The surface that this minibinder covered on its target, a SnoaL-like domain-containing protein from Pseudomonadota, was made mostly of helices and loops. It offered hydrophobic patches of valine, leucine and aromatic side chains, interspersed with polar residues, a few charges and backbone groups available for hydrogen bonding. All structures and binding effects described here were computed, not measured.

Target sequence: MRNTLRNFSFILLCATAGMVQAADDAKAVVEGYMAAWNAHDVDKAASFLAEDAVYFDATVGTPQKGRVAARDNVIKVFVGAVPDLTWKMTSEPIVSPDGIAFQWEFAGNNSGAWSAETPATNKPLKFEGVSFVRVKDGKITYQGDYYDALGFNKQLGW

Starting binder, 86 residues: GEKVRYSQLQAVPGMNYMIGKFLKEHGLDEDEIWLRLNRRARRALRPLIDELVGEMTREELEEFLRRFRAEMERVMEEFLREVRAE

A model of the two together, with the target as the first chain:
């Protein structure tokens, strides 16, 4: 009884400590990830994503599957279109062992083209949103960015 | 030919840009009208946008863009006729 109870208490304590460490790790991963975005370093930002990561952007509305797709289809596009971007948390995040949810502000100037077919507007952007990010083994496995897509388009004159 | 990648995040902004330009040119610059056309276009362009799953040659990209623009023009012109008939 006593040894069994002591072992149960140790196992439970180790489990809760592991959950706290995993939550701290998730926050650190996302903070580093956002720092890479703010450094406008596409490859470094992408390196925080798992190879099979899924990236949902509200403008696209269809999940991008894989690190390469997320890098080339989302990160590179935004960094290219808004080369002076800033992306920062605007409130204390909600943190768990497997992820982080946070409110943010994205700001900068649309001085780069979105594609050969969609020119730069040279208009400022400043919009808020929420991200839901899942982290496993030190890598982002899911990122969902949720924001006012109509407001985003209106700021660009679209 | 040289391989290039053209993403859904590039196609969707292009669609939105075309919608905004078209509606302004026709004096229909209202949020509700914009949303109605956007919904119509996203539905109609879905099969073409779904083709964007990998790399392609420049020739394949040029053909895709031609088809994309043609379908957008078709959708926008049909929409305009519907709105003016209301």
């Amino acid at each position: 009884m006593r040894n069994t109870l002591r072992n149960f208490s140790f196992i439970l304590l180790c489990a809760t400590a592991g959950m706290v460490q995993a939550a701290d790790d998730a926050k650190a991963v996302v903070e580093g990830y956002m720092a890479a975005w703010n450094a406008h370093d596409v490859d470094k930002a992408a390196s925080f994503l798992a190879e099979d990561a899924v990236y949902f952007d509200a403008t696209v509305g269809t999940p991008q599957k894989g690190r390469v797709a997320a890098r080339d289809n989302v990160i590179k596009v935004f960094v290219g279109a808004v080369p002076d971007l800033t992306w920062k948390m605007t409130s204390e995040p909600i943190v768990s062992p497997d992820g982080i949810a946070f409110q943010w502000e994205f700001a900068g100037n649309n001085s780069g083209a979105w594609s050969a077919e969609t020119p730069a507007t040279n208009k400022p952007l400043k919009f808020e949103g929420v991200s839901f990010v899942r982290v496993k083994d030190g890598k982002i496995t899911y990122q969902g960015d949720y924001y006012d897509a109509l407001g985003f388009n209106k700021q660009l004159g679209w | 030919g040289e391989k290039v990648r053209y993403s859904q995040l590039q196609a969707v902004p292009g669609m939105n840009y075309m919608i905004g330009k078209f509606l302004k040119e026709h004096g229909l610059d209202e949020d509700e009208i914009w949303l109605r056309l956007n919904r119509r276009a996203r539905r109609a362009l879905r099969p073409l946008i779904d083709e964007l799953v990998g790399e392609m040659t420049r020739e394949e990209l040029e053909e895709f863009l031609r088809r994309f623009r043609a379908e957008m023009e078709r959708v926008m012109e049909e929409f305009l006729r519907e709105v003016r008939a209301e």

The binder's first helix set Leu9 among the target's Val60, Val74, Val77 and Phe78, and Tyr17 against its Thr118, Pro119 and Trp158. The second helix reached the target's Leu150, Asn153 and Lys154, and the third met its Glu117. A script chose the mutations and applied each step to the working design, the best one found up to then.

Step 1 was Trp34Phe, in the second helix. The tryptophan lay against the target's Leu150, Asn153 and Trp158 and hydrogen bonded to the Trp158 backbone. The variant was predicted to bind worse and was dropped. It could not be placed reliably on the target, so its contacts were unknown, but phenylalanine's smaller ring and lack of an NH donor were plausible causes.

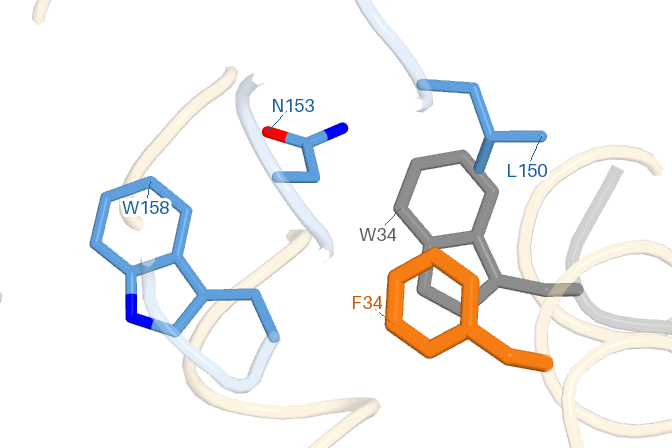
Trp34Phe beside the target's Leu150, Asn153 and Trp158, with the old side chain gray, the new one orange and target residues blue. Throughout, dashed lines are the polar contacts of just the one model drawn; the description keeps to bonds found in a majority of the models.

Step 2, Gln10Arg, changed a first-helix residue that rested on the target's Val77 and Ser115. Predicted affinity decreased, and the glutamine stayed. The bound arrangement was again too uncertain to read; a longer, charged side chain may have fitted this partly hydrophobic spot poorly.

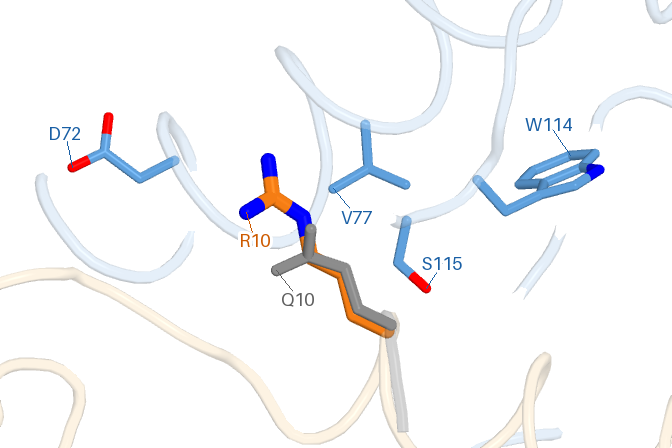
Gln10Arg with the target's Asp72, Val77, Trp114 and Ser115.

Step 3 made Gly14Leu in the first helix, where the glycine only grazed the target's Thr118. The result was a large predicted gain, and the mutation entered the working design. Leucine lay against the target's Glu117, and the binder's Arg5 gained a hydrogen bond to the target's Asn73. The new side chain probably filled empty space, and may also have steadied the helix, since leucine favors that conformation far more than glycine does.

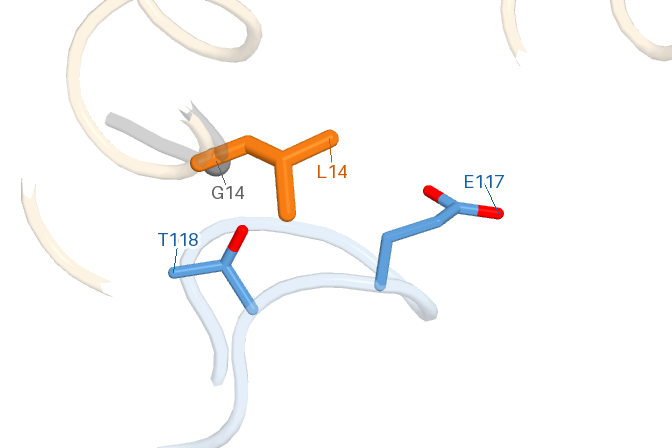
Gly14Leu near the target's Glu117 and Thr118.

Step 4 was Gln10Asp. Besides touching the target's Val77 and Ser115, the glutamine now hydrogen bonded to the backbone of its Trp114. The modelled interaction got much weaker, and the mutation was discarded. No dependable complex emerged. Aspartate is shorter and has no side-chain donor, so it probably could not replace the amide, and its charge would be costly to bury beside a valine.

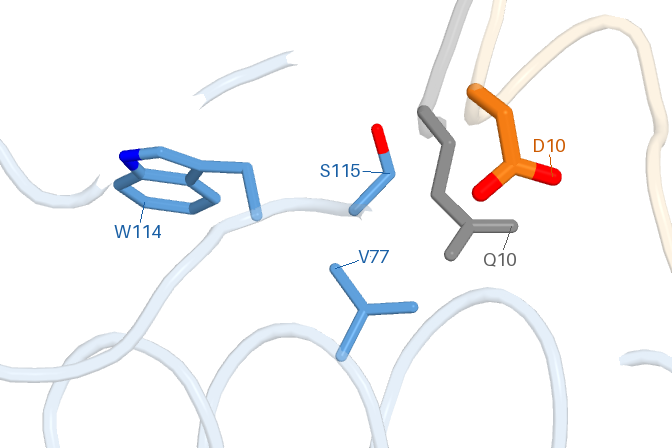
Gln10Asp with the target's Val77, Trp114 and Ser115.

In step 5, Leu35Arg replaced a second-helix leucine that leaned on the target's Leu150. This was predicted to be damaging, so leucine was retained. Arginine still reached Leu150, and the contacts alone did not explain the loss, though a charged residue was likely a poorer partner for that hydrocarbon surface.

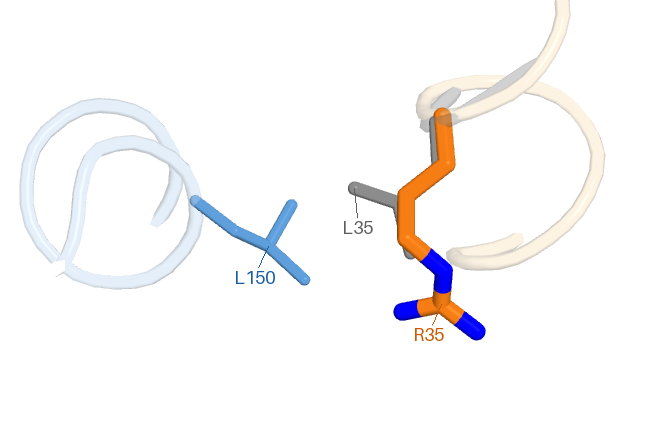
Leu35Arg next to the target's Leu150.

Step 6, Asn16Leu, altered a first-helix residue that both touched and hydrogen bonded to the target's Asn153. Predicted affinity decreased sharply, and the working design was unchanged. The variant had no trustworthy placement on the target. Leucine is roughly similar in shape but its side chain cannot hydrogen bond, which suggested that the pairing of the asparagines mattered.

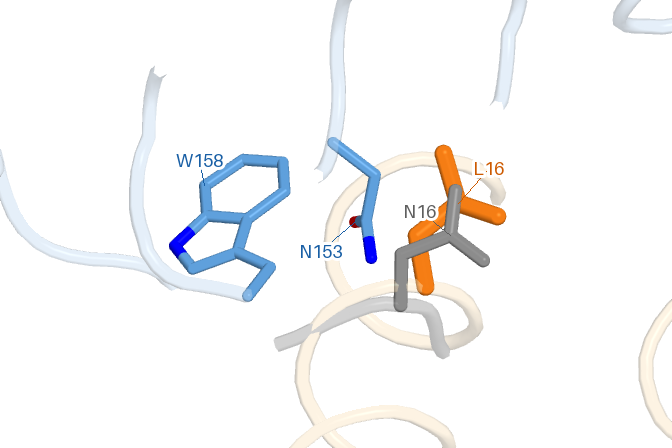
Asn16Leu with the target's Asn153 and Trp158.

Step 7 introduced Leu65Phe in the third helix, where leucine contacted the target's Glu117. The variant was predicted to bind much worse and was set aside. Phenylalanine kept that contact, but the hydrogen bonds from the binder's Arg5 to the target's Asn73 and from the binder's Gln10 to the target's Trp114 backbone disappeared. The bulkier ring may have shifted how the whole binder sat.

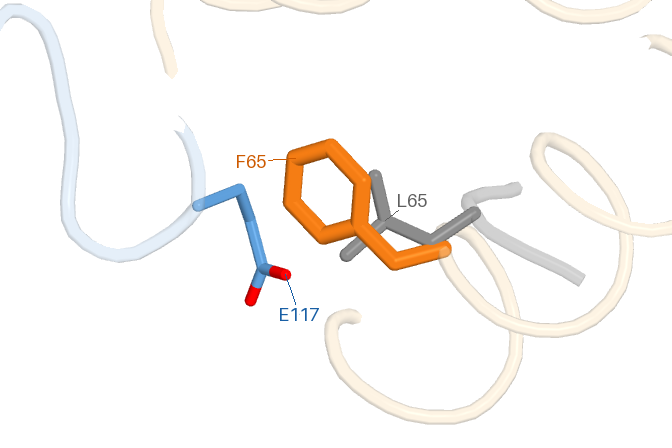
Leu65Phe beside the target's Glu117.

Step 8 applied Gln10Arg again, now with Leu14 in the binder and the glutamine engaging the target's Val77, Ser115 and Trp114 backbone. It brought a predicted loss and was not kept. Arginine touched Val77 and hydrogen bonded to the target's backbone at Asp72 and Trp114, but gave up Ser115, while the binder's Arg5 lost its bond to the target's Asn73. The added backbone bond apparently did not make up for the altered fit.

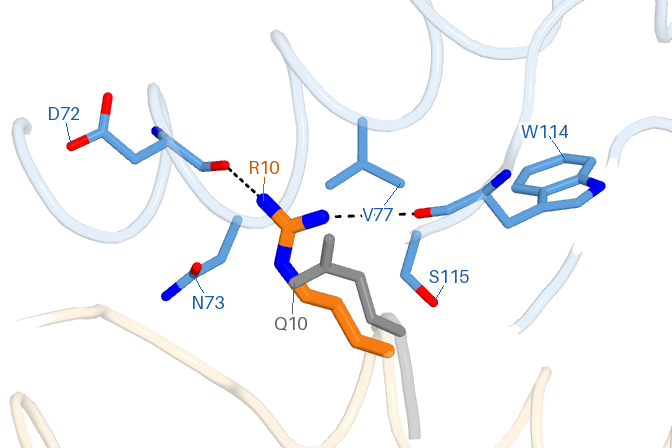
Gln10Arg among the target's Asp72, Asn73, Val77, Trp114 and Ser115.

Step 9 combined Leu14Tyr + Trp34Phe + Asp50Arg. Leu14 had touched the target's Glu117, Trp34 its Leu150, Asn153 and Trp158, and Asp50, in the second helix, had hydrogen bonded to its Thr62. The modelled interaction became far weaker, and all three were rejected. Both new rings kept their predecessors' packing partners, but Phe34 lacked the bond to the Trp158 backbone, Arg50 made no lasting contact, and the binder's Arg5 lost its bond to the target's Asn73. Trp34Phe had been unfavorable alone and probably contributed, though its share could not be separated.

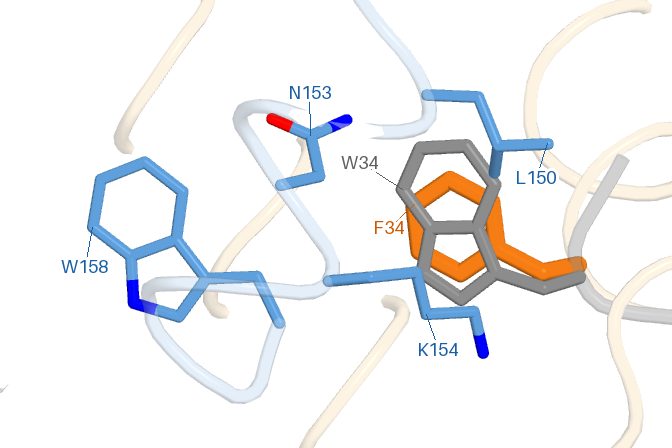
Trp34Phe with the target's Leu150, Asn153, Lys154 and Trp158.

Step 10 was Gln8Pro, at the beginning of the first helix. The glutamine lay on the target's Val60 and Thr62 and hydrogen bonded to the latter. Predicted affinity increased, and proline joined the working design. It still touched Thr62 but gave up the hydrogen bond and Val60, so the contacts did not account for the gain. Proline often suits the first turn of a helix and may have held this one in a useful shape.

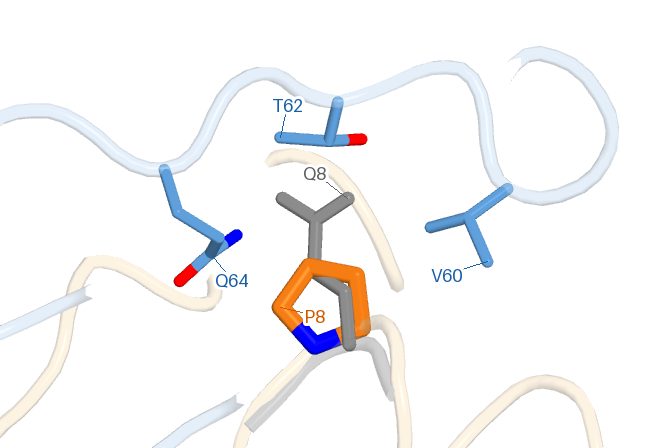
Gln8Pro near the target's Val60, Thr62 and Gln64.

Step 11 brought together Asp29Phe + Ile49Val + Leu65Gln. Asp29, in a binder loop, had no persistent target contact; Ile49, in the second helix, brushed the target's Thr62; and Leu65 met its Glu117. The set was predicted to be strongly damaging and was abandoned. Phe29 reached the target's Gly157 and Trp158, but Val49 lost touch and Gln65 scarcely met Glu117. The target's Val60 now contacted the binder's Pro8 in place of its Val12. Weaker packing at position 65 was one possible cause, but no mutation was isolated.

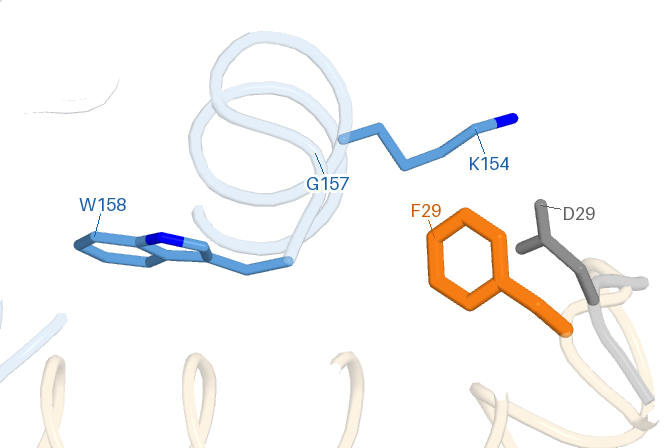
Asp29Phe with the target's Lys154, Gly157 and Trp158.

Step 12, Glu71Met, changed a third-helix residue that did not consistently touch the target. It was predicted to be tolerated, with about the same affinity, and was not carried forward. Methionine also stayed out of the interface, which probably explained the indifference.

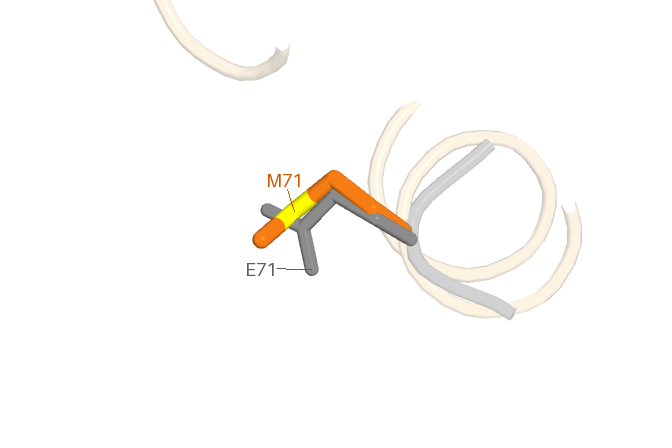
Glu71Met, with no target residue near enough to draw.

Step 13 repeated Leu35Arg on the working design that now held Pro8, with the leucine still against the target's Leu150. Once more the modelled interaction got weaker, and leucine remained. Arginine preserved the contact as before, so the same result in two backgrounds pointed to a preference for a nonpolar side chain.

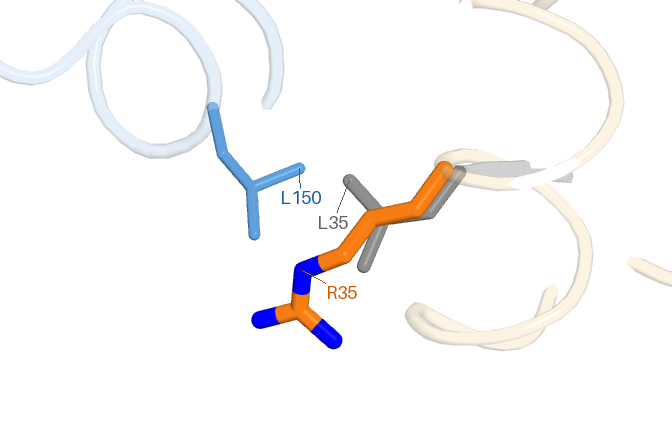
Leu35Arg alongside the target's Leu150.

Step 14 made Ala11Val at a first-helix position with no regular target contact. A large predicted loss followed, and alanine was kept. Valine did not engage the target either, but its neighbors rearranged: the binder's Pro8 traded the target's Thr62 for Gln64, Leu9 lost the target's Gln64, and Tyr6 gained a hydrogen bond to the target's Ser115. Valine is bulkier and less suited to helices, and may have disturbed the binder's own packing.

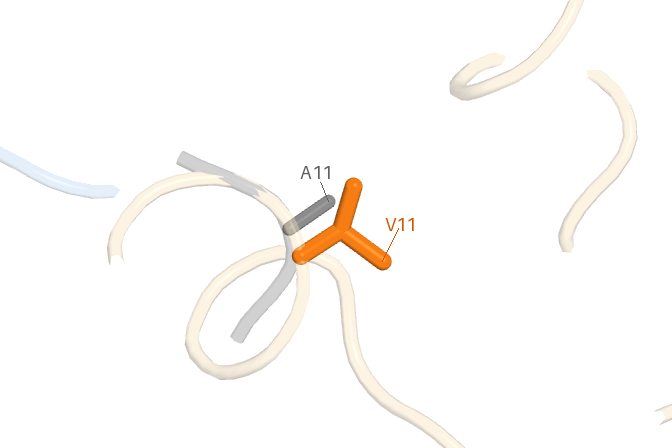
Ala11Val, with no target residue within drawing range.

Step 15 was Pro13Ile + Val53Glu + Ala85Arg. Pro13, in the first helix, touched the target's Trp158, whereas Val53 in a binder loop and Ala85 in the third helix had no stable target contacts. The combination was predicted to be advantageous and became the working design. Ile13 reached the target's Trp114 and Thr118 as well as Trp158, while Glu53 and Arg85 stayed outside the interface.

Nearby, the binder's Ser7 gained a hydrogen bond to the target's Asn73 backbone, and Leu9 exchanged the target's Gln64 for Thr59 and Val77. The binder's Pro8 and Val12 let go of the target's Thr62 and Val60, respectively. Better hydrophobic filling by isoleucine was a plausible explanation, but Pro13Ile was never tested alone.

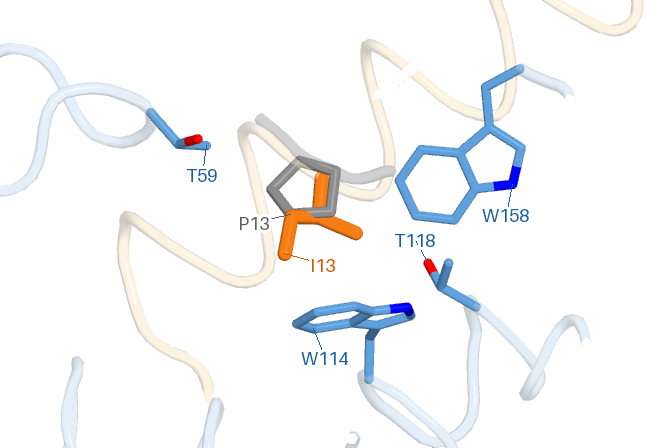
Pro13Ile among the target's Thr59, Trp114, Thr118 and Trp158.

In step 16, Gln10His replaced the glutamine that lay on the target's Val77 and Ser115 and bonded to its Trp114 backbone. The variant was predicted to bind worse and was dropped. Histidine preserved the packing but not the hydrogen bond, and the binder's Tyr6 came away from Ser115. Of the residues tried here, only glutamine seemed able to combine the Ser115 contact with the backbone bond.

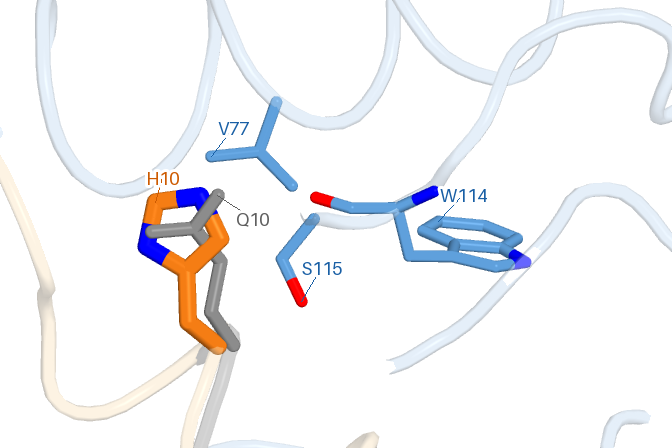
Gln10His with the target's Val77, Trp114 and Ser115.

Step 17 combined Val12Arg + Leu14Phe + Arg42Val. In the first helix, Val12 touched the target's Thr59 and Leu14 its Glu117; in the second, Arg42 hydrogen bonded to the Thr59 backbone. Predicted affinity was essentially unchanged, so the working design stood. Arg12 lay against the target's Thr59 and Val60 and bonded to their backbone, Phe14 kept Glu117, Val42 fell out of contact, and the binder's Tyr6 lost the target's Ser115. The new arginine may have taken over the role of the old one, although other offsetting effects were possible.

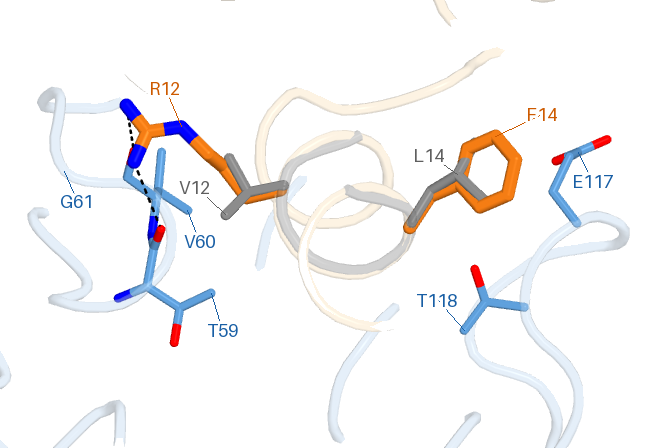
Val12Arg + Leu14Phe with the target's Thr59, Val60, Gly61, Glu117 and Thr118.

The best design overall was the one from step 15, carrying Gln8Pro + Pro13Ile + Gly14Leu + Val53Glu + Ala85Arg. It was predicted to bind far better than the starting binder, and its interface was modelled with confidence.

Final sequence: GEKVRYSPLQAVILMNYMIGKFLKEHGLDEDEIWLRLNRRARRALRPLIDELEGEMTREELEEFLRRFRAEMERVMEEFLREVRRE

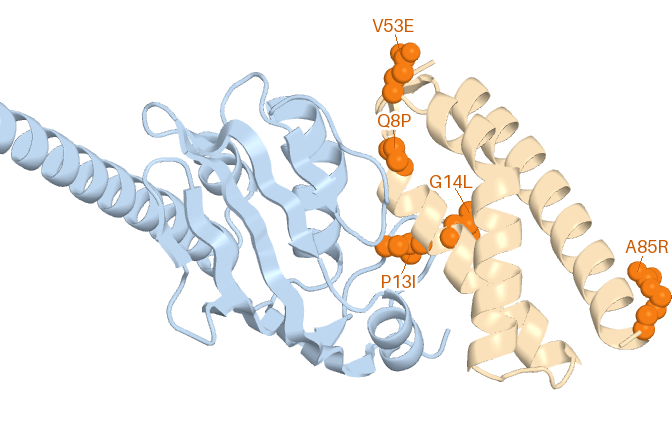
The whole final complex, with the target pale blue, the binder pale orange and side chains that differ from the start as orange spheres.

Taken together, the predictions favored a binder whose first helix carried much of the interface through hydrophobic side chains: Leu9 in the target's valine-rich patch around Phe78, Ile13 against its Trp114 and Trp158, and Tyr17 over its Thr118, Pro119 and Trp158. Leucine in place of glycine at binder position 14 gave the clearest predicted gain, and proline was preferred at position 8. Neutral amides were favored at Gln10, bonding to the target's Trp114 backbone, and at Asn16, pairing with its Asn153. On the other helices, the predictions favored the large Trp34 ring and nonpolar Leu35 over the target's Leu150, and Leu65 beside its Glu117. An arginine could reach the target's Thr59 backbone from binder position 42 or 12.

The predictions argued against replacing either amide with the residues tried, shrinking the ring at binder position 34, putting arginine at 35, or adding bulk at 65 or 11. Position 11 suggested that even a residue that does not touch the target may need to stay small for its neighbors to sit well.